Biochemist: What is the target?

Structural biologist: A ryanodine receptor Ryr domain-containing protein from Maricaulaceae, possibly just one domain of it.

Biochemist: Its sequence is MRGQKIWRRSKLTEPGIDQNRLLLIAHVCHEAMRAYRAALGEDELPPWDEAEPWQVESTLAAVRFRMAHPDAPPGVQHEQWMEEKRASGWRHGAVRDNARKMHPMMMPFNDLPDTEKRKDVLIQKVVDAFLEDV

The starting binder, an 89-residue minibinder, is MADALRDALIFILRILRRNSSDSDYKTRNKLARRLLSALIDVFSDIFGFDPSSGSNSDSDSDSDRDAFKKLFQQLERDFLSYFRSRASQ

Predicted complex (target, then binder):
Amino acid sequence: MRGQKIWRRSKLTEPGIDQNRLLLIAHVCHEAMRAYRAALGEDELPPWDEAEPWQVESTLAAVRFRMAHPDAPPGVQHEQWMEEKRASGWRHGAVRDNARKMHPMMMPFNDLPDTEKRKDVLIQKVVDAFLEDV
Amino acid sequence: MADALRDALIFILRILRRNSSDSDYKTRNKLARRLLSALIDVFSDIFGFDPSSGSNSDSDSDSDRDAFKKLFQQLERDFLSYFRSRASQ
Repeated sequence: MRGQKIWRRSKLTEPGIDQNRLLLIAHVCHEAMRAYRAALGEDELPPWDEAEPWQVESTLAAVRFRMAHPDAPPGVQHEQWMEEKRASGWRHGAVRDNARKMHPMMMPFNDLPDTEKRKDVLIQKVVDAFLEDV
Repeated sequence: MADALRDALIFILRILRRNSSDSDYKTRNKLARRLLSALIDVFSDIFGFDPSSGSNSDSDSDSDRDAFKKLFQQLERDFLSYFRSRASQ
């Protein structure tokens, strides 16, 4: 329909092509994370095209957060995630248990294992590389 | 797991190649260089890789670190070569 042309400010020709760029950034983040986890000897993530919807949305959420807070220190996203979980009744537990709302990473960012801190930093560095203007 | 890292970095190269735009050529090349640098920084911490690389590292305990450094240097050359060849036209 011809009305589709007037929507362009939120779609493809403006900053509104954010969806395609967002998906590109998230794809690179996911593959970088997959490589990083493999180097650590952790369980293998599926390739982006085989990732579960929640994995895709989790990566998109992390990318969106960094795009909205490009100057935030490395732990800010983790602290916000933890507060949202706590408000929903989650608390620390050594093993993830969704039924009991226990999560092993429910701790302050600075108390996380270095490998977990580096996962957040990896996402931030990838997003920052895309966001650095000429 | 050098092989897994190498395969993933090559896959990231393919993602960037597929998303090339003629109007964004210079920005794309700067992006590729920044992204490779970021990945080298993060992964070098896992394996004790020193980005300055001028330090003495001839011991056998440094052989894995040296292999990753050579991999990253090769990937950097491949990134630059790929984007340069697209620009020459």

Where is the site?

Structural biologist: Mostly on the target's helices, from Leu24 to Leu40 and from Arg118 to Phe130, with Glu132 and Asp133 in a loop. Nonpolar side chains lie among charged ones there. All the structures and changes in binding we discuss are computed, not measured.

Biochemist: The starting design is our baseline. Its Phe43, in helix 2, rests on the target's Ala35 and Tyr36. Is F43V a gain-of-affinity substitution?

Structural biologist: No, predicted affinity falls. The mutant has no reliable placement on the target; valine is probably too short to cover the surface the ring does.

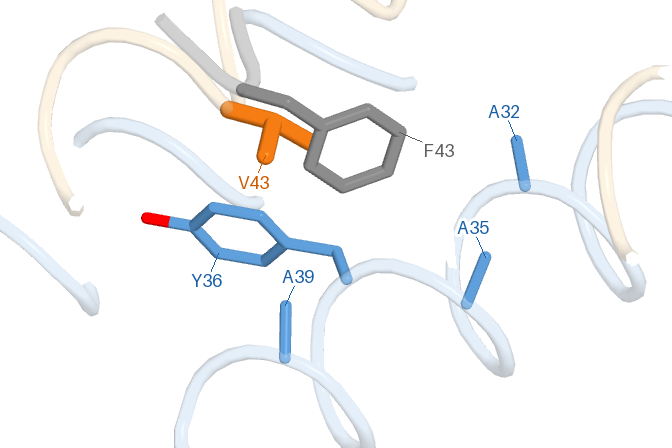
F43V, with the old side chain in gray, the new one in orange, and target Ala32, Ala35, Tyr36 and Ala39 in blue. The close-ups each come from a single predicted structure, whose polar contacts are dashed; a bond that most other predictions lack is treated as absent in the text.

Biochemist: Binder Leu71, in helix 3, has no consistent target contact. How does L71F affect the bound state?

Structural biologist: It is predicted to be essentially unaltered, so the baseline stays. Phenylalanine also remains off the interface, although binder Leu16 picks up target Phe130.

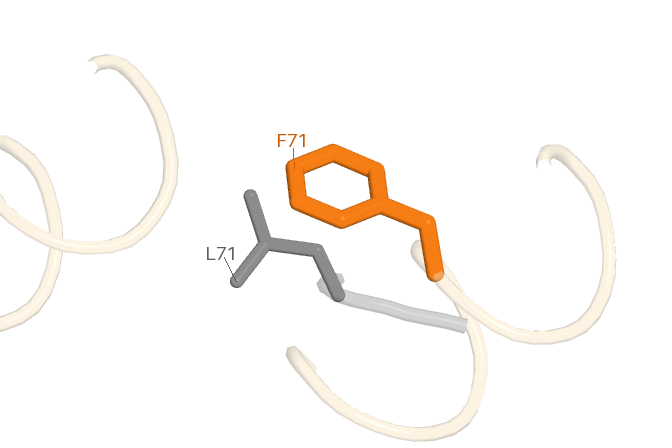
L71F, with no target residue near enough to draw.

Biochemist: Arg34 in binder helix 2 lies against target Ala129 and Glu132, hydrogen-bonding to the former's backbone and forming a salt bridge with the latter. Does R34I bring stronger binding?

Structural biologist: No, modelled binding weakens, and the pose becomes uncertain. Isoleucine's side chain can make neither polar interaction, which likely explains it.

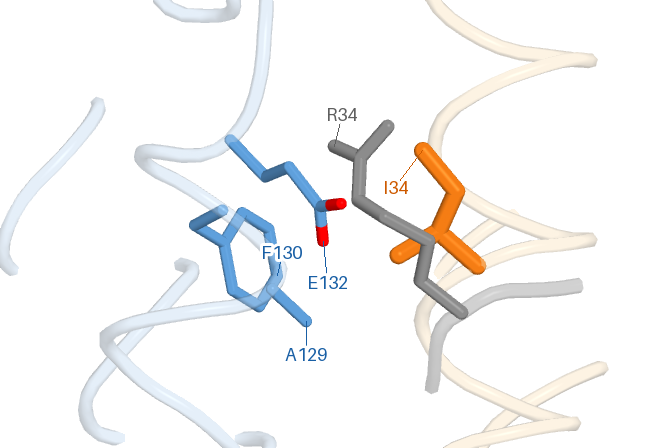
R34I beside target Ala129, Phe130 and Glu132.

Biochemist: On the same helix, Leu35 touches target Val28 and Val126. Is the L35H version a better binder?

Structural biologist: It's predicted to be poorer, with no dependable docking. A polar ring presumably suits those valines less well than a flexible hydrocarbon chain.

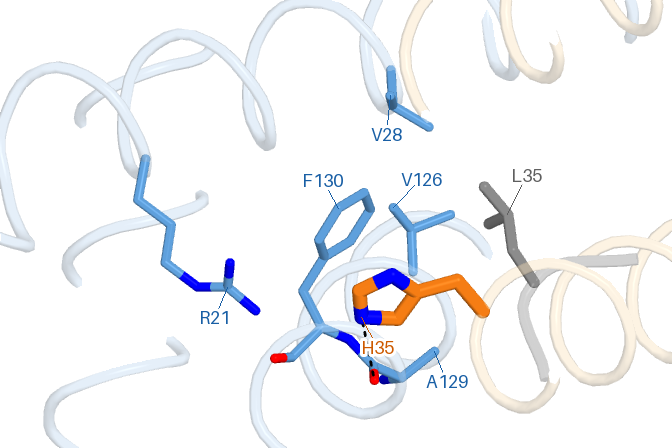
L35H with target Arg21, Val28, Val126, Ala129 and Phe130.

Biochemist: Ile15 in binder helix 1 leans on target His27. Does I15E damage binding?

Structural biologist: It does; predicted binding suffers, and no clear pose emerges. Glutamate probably gives up nonpolar packing while bringing negative charge near target Glu31.

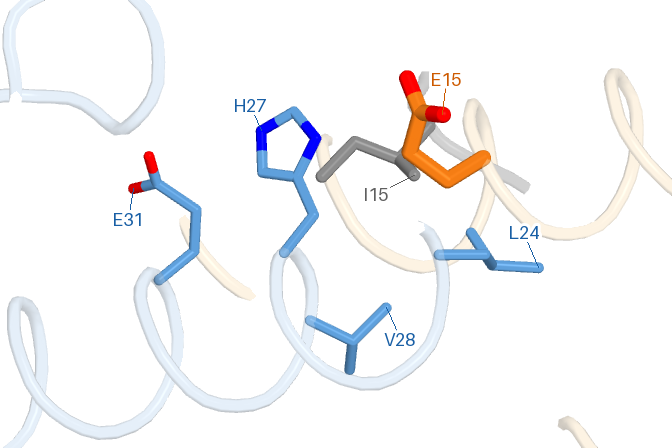
I15E near target Leu24, His27, Val28 and Glu31.

Biochemist: A turn earlier, binder Ile12 meets target Val28. Following I12K, how does the binder compare with the baseline?

Structural biologist: It is expected to bind worse and cannot be placed with confidence. The likely cost is replacing a branched hydrophobic group with a charged one against valine.

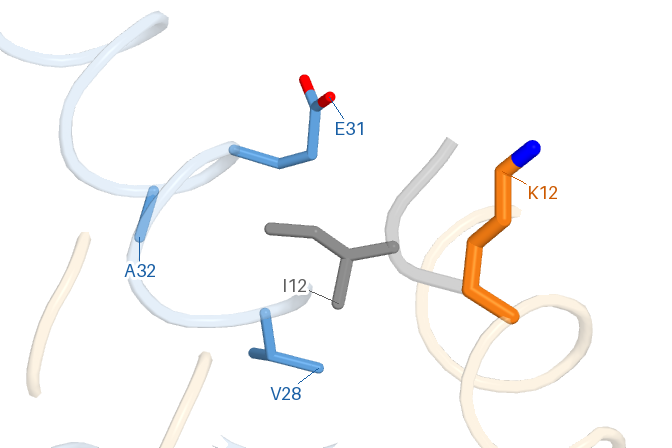
I12K laid onto the baseline's pose, with target Val28, Glu31 and Ala32.

Biochemist: Ala38 in binder helix 2 contacts target Lys125. Is A38V a gain in affinity?

Structural biologist: Yes, predicted affinity improves, and this becomes the baseline. Valine keeps that contact, perhaps fitting more snugly along the lysine's hydrocarbon stem. Elsewhere, binder Leu16 gains target Phe130, while binder Arg34 stops packing against Ala129.

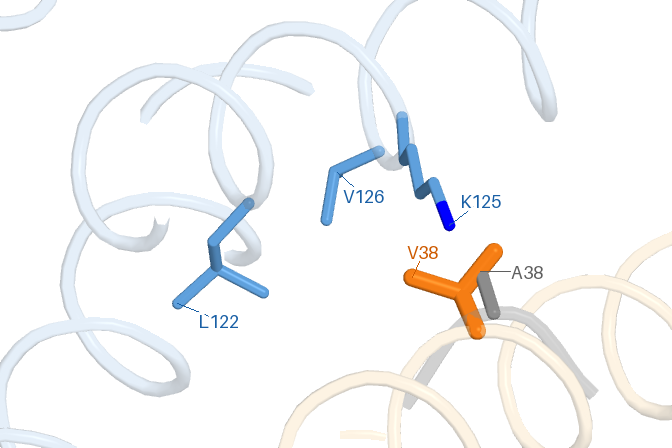
A38V beside target Leu122, Lys125 and Val126.

Biochemist: With Leu16 of binder helix 1 now against target Phe130, what does L16Y do to the bound state?

Structural biologist: It is destabilised in the prediction. Tyrosine still reaches Phe130, but binder Ile15 loses a contact with target Val28, suggesting that the larger ring nudges the helix.

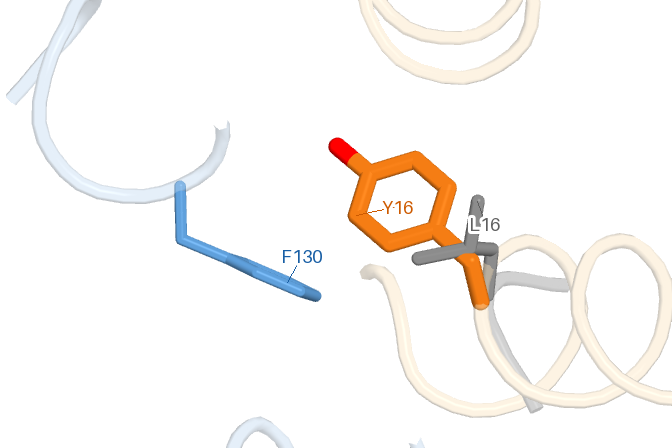
L16Y next to target Phe130.

Biochemist: In this baseline, binder Phe43 covers target Ala35, Tyr36 and Ala39. Does F43W strengthen binding?

Structural biologist: No, computed binding weakens. Tryptophan keeps the same partners, and binder Arg34 regains its packing on Ala129, so the contacts don't explain the drop. Since valine also fares worse, phenylalanine may simply be the best-fitting size.

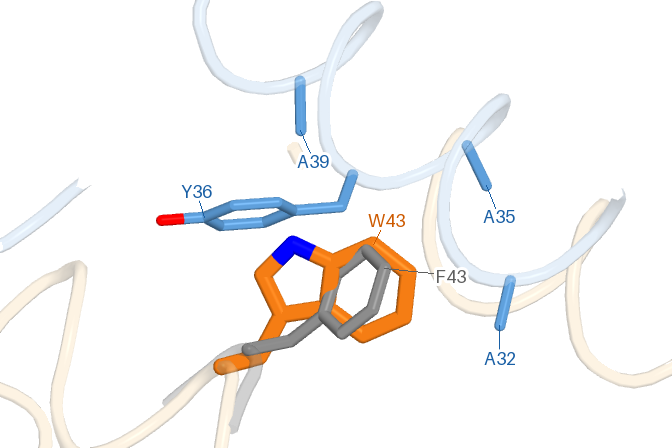
F43W with target Ala32, Ala35, Tyr36 and Ala39.

Biochemist: Binder Val38 sits against target Lys125. Does V38Y make a better binder?

Structural biologist: No, a far poorer one is predicted, without a trustworthy pose. There seems to be room for a little more than alanine, but not for tyrosine's ring.

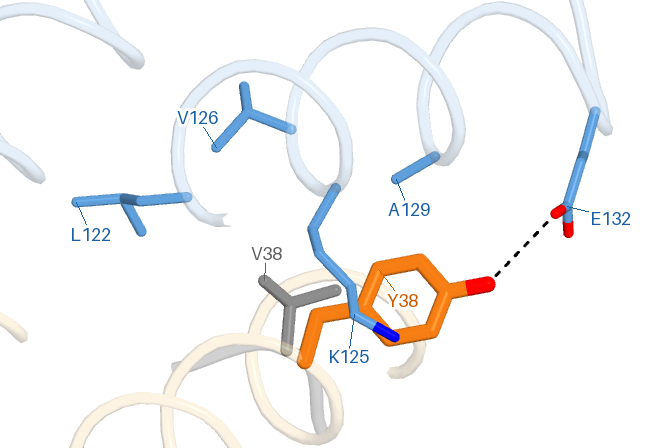
V38Y among target Leu122, Lys125, Val126, Ala129 and Glu132.

Biochemist: Back to binder Ile12, on target Val28. Assess whether I12G damages binding.

Structural biologist: It does; predicted binding suffers badly, and the docking is unresolved. Glycine removes the side chain and tends to loosen helices. Taken with lysine, this suggests the position needs nonpolar bulk.

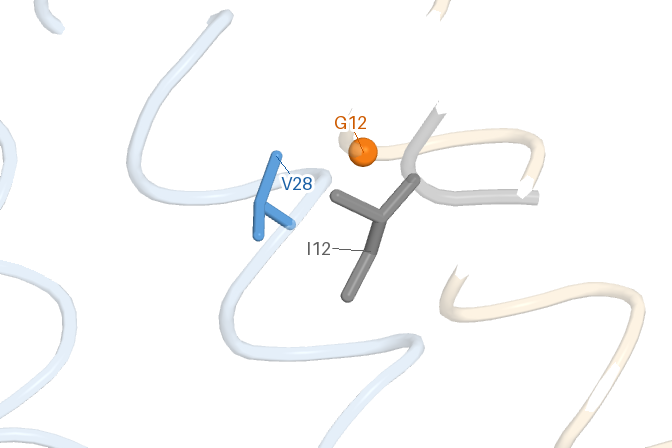
I12G opposite target Val28.

Biochemist: Its neighbour Leu13 makes no lasting target contact. Following L13A, how does the binder compare?

Structural biologist: It is predicted to bind better, so L13A joins A38V in the baseline. Alanine doesn't engage the target either. Binder Lys30 loses target Val134, and binder Arg34 loses a hydrogen bond to the backbone of Glu132. None of that explains the gain, which may come from the binder's own packing.

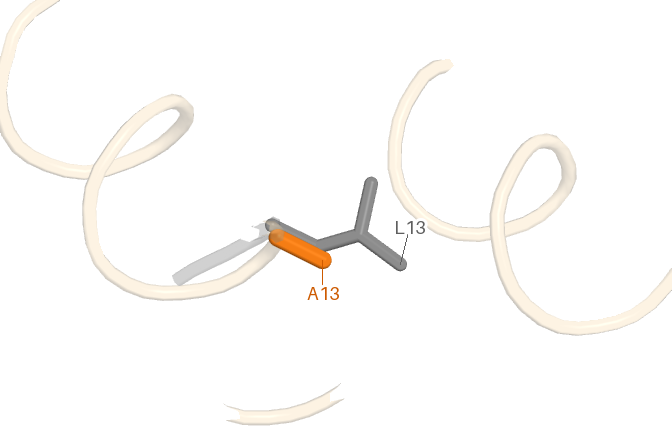
L13A, with no target residue within drawing range.

Biochemist: Thr27 in binder helix 2 only grazes target Asp133. Is T27A a gain-of-affinity substitution?

Structural biologist: No, predicted affinity is about the same, and we keep threonine. Alanine is just as marginal a contact. Binder Arg34 gains a salt bridge with Asp133, to no evident benefit.

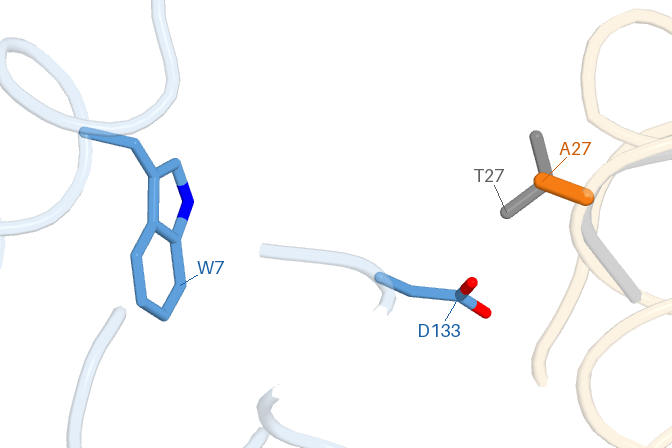
T27A near target Trp7 and Asp133.

Biochemist: Val42 in binder helix 2 touches target Tyr36 and Leu122. How would you characterise the impact of V42N on the bound state?

Structural biologist: The modelled complex is strongly destabilised. Asparagine retains Leu122 but loses Tyr36, and the salt bridge from binder Asp41 to target Lys125 disappears. An amide probably pays to shed water here and gets little back from nonpolar neighbours.

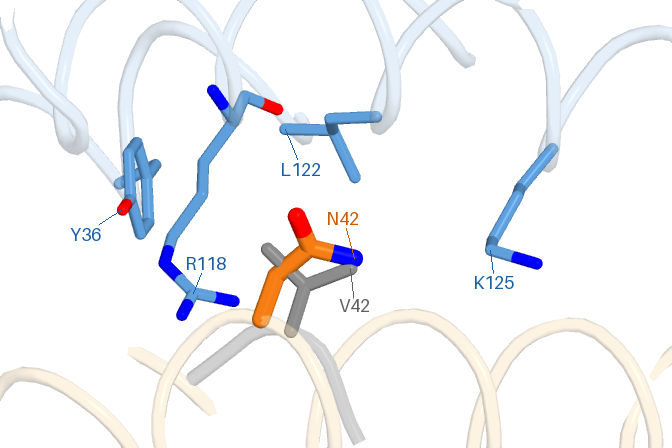
V42N with target Tyr36, Arg118, Leu122 and Lys125.

Biochemist: Asp24, in a binder loop, has no regular target partner. Does D24T bring about stronger binding?

Structural biologist: No, binding is predicted to weaken. Threonine finds no partner either, while binder Leu31 loses target Ala129 and binder Leu35 loses Val28. The loop may help position helix 2.

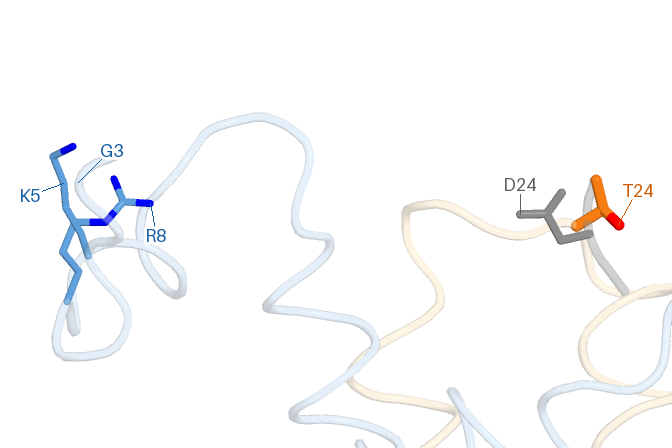
D24T with target Gly3, Lys5 and Arg8.

Biochemist: In the baseline, binder Leu35 nestles among target Val28, Val126, Ala129 and Phe130. Is the L35F version the better binder?

Structural biologist: No, it's far poorer in the prediction, and no convincing pose remains. Phenylalanine is hydrophobic, so polarity alone cannot account for both this and histidine. The pocket probably has trouble accommodating a rigid ring.

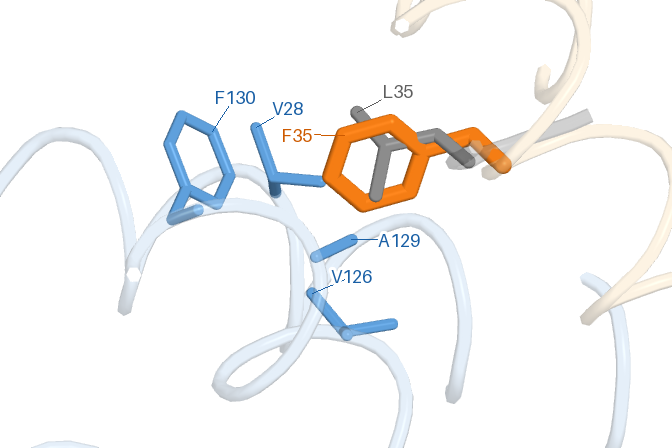
L35F among target Val28, Val126, Ala129 and Phe130.

Biochemist: Ala8 in binder helix 1 just brushes target Glu31 and Ala35. Does A8L damage binding?

Structural biologist: It doesn't; predicted binding improves, and A8L enters the baseline. Leucine settles against Glu31, Ala32 and Ala35, likely filling space that alanine leaves open. Target Val28 also gains binder Phe11 as a partner and loses Leu35.

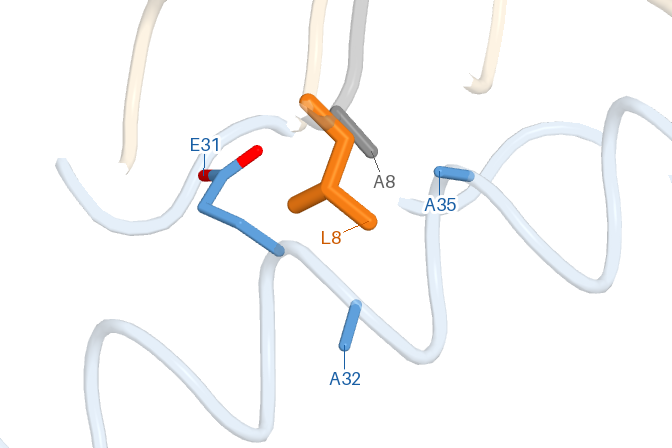
A8L against target Glu31, Ala32 and Ala35.

Biochemist: Asn29 in binder helix 2 has no stable contact with the target. After N29T, how does binding compare with the baseline?

Structural biologist: It is computed to be worse. Threonine stays off the target too, but binder Asn19 loses target Leu24. An indirect shift in the helices is possible, though the contacts leave the cause unclear.

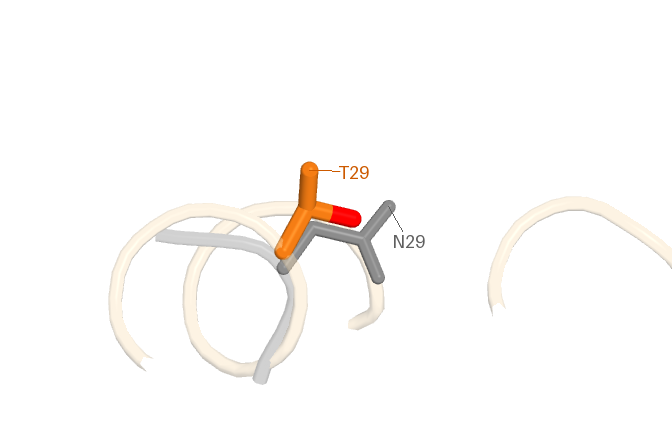
N29T, with no target residue close enough to show.

Biochemist: Ala4 in binder helix 1 rests on target Ala35. Does A4I raise affinity?

Structural biologist: No, predicted affinity is roughly unchanged, so alanine stays. Isoleucine keeps Ala35 and adds target Ala38, but that contact, probably at the rim, seems to contribute little.

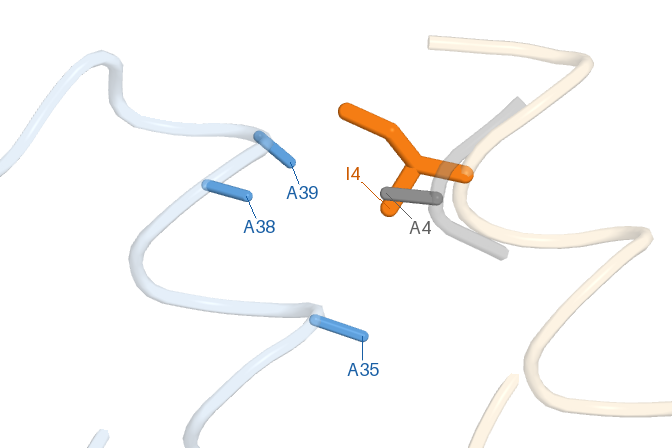
A4I beside target Ala35, Ala38 and Ala39.

Biochemist: Which design is best overall?

Structural biologist: A8L+L13A+A38V, which has a confidently modelled interface and is predicted to bind far better than the start. Its sequence is MADALRDLLIFIARILRRNSSDSDYKTRNKLARRLLSVLIDVFSDIFGFDPSSGSNSDSDSDSDRDAFKKLFQQLERDFLSYFRSRASQ

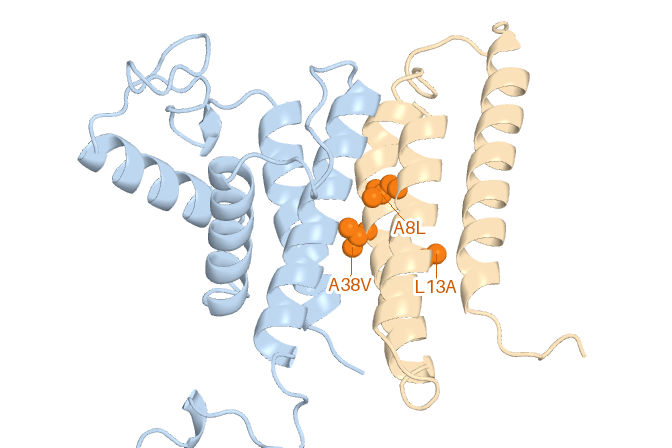
The final complex, with the target in pale blue, the binder in pale orange, and side chains that differ from the start as orange spheres.

Biochemist: So what does this target want from a binder?

Structural biologist: The predictions favor two helices presenting nonpolar side chains of well-matched size. On binder helix 1, that means Leu8 against target Glu31, Ala32 and Ala35, Ile12 on Val28, Ile15 on Leu24 and His27, and Leu16 on Phe130. On helix 2, it means Leu35 by target Val126, Ala129 and Phe130, a compact Val38 on Lys125, Val42 on Tyr36 and Leu122, and Phe43 over Ala35, Tyr36 and Ala39.

They also favor keeping binder Arg34, which hydrogen-bonds to the backbone of target Ala129. Binder Asp41 and Asp45 form salt bridges with target Lys125 and Arg118, though neither is tested by a change.

Biochemist: And what should a design avoid?

Structural biologist: The predictions disfavor charge at binder positions 12 and 15, glycine at 12, a polar amide at 42, rings at 16, 35 and 38, and either shrinking or enlarging Phe43. Positions off the interface matter too: they favor alanine at 13 and leaving Asp24 and Asn29 alone. Modest growth helps where there appears to be room, as at 8 and 38, but an added contact does not by itself mean better predicted binding.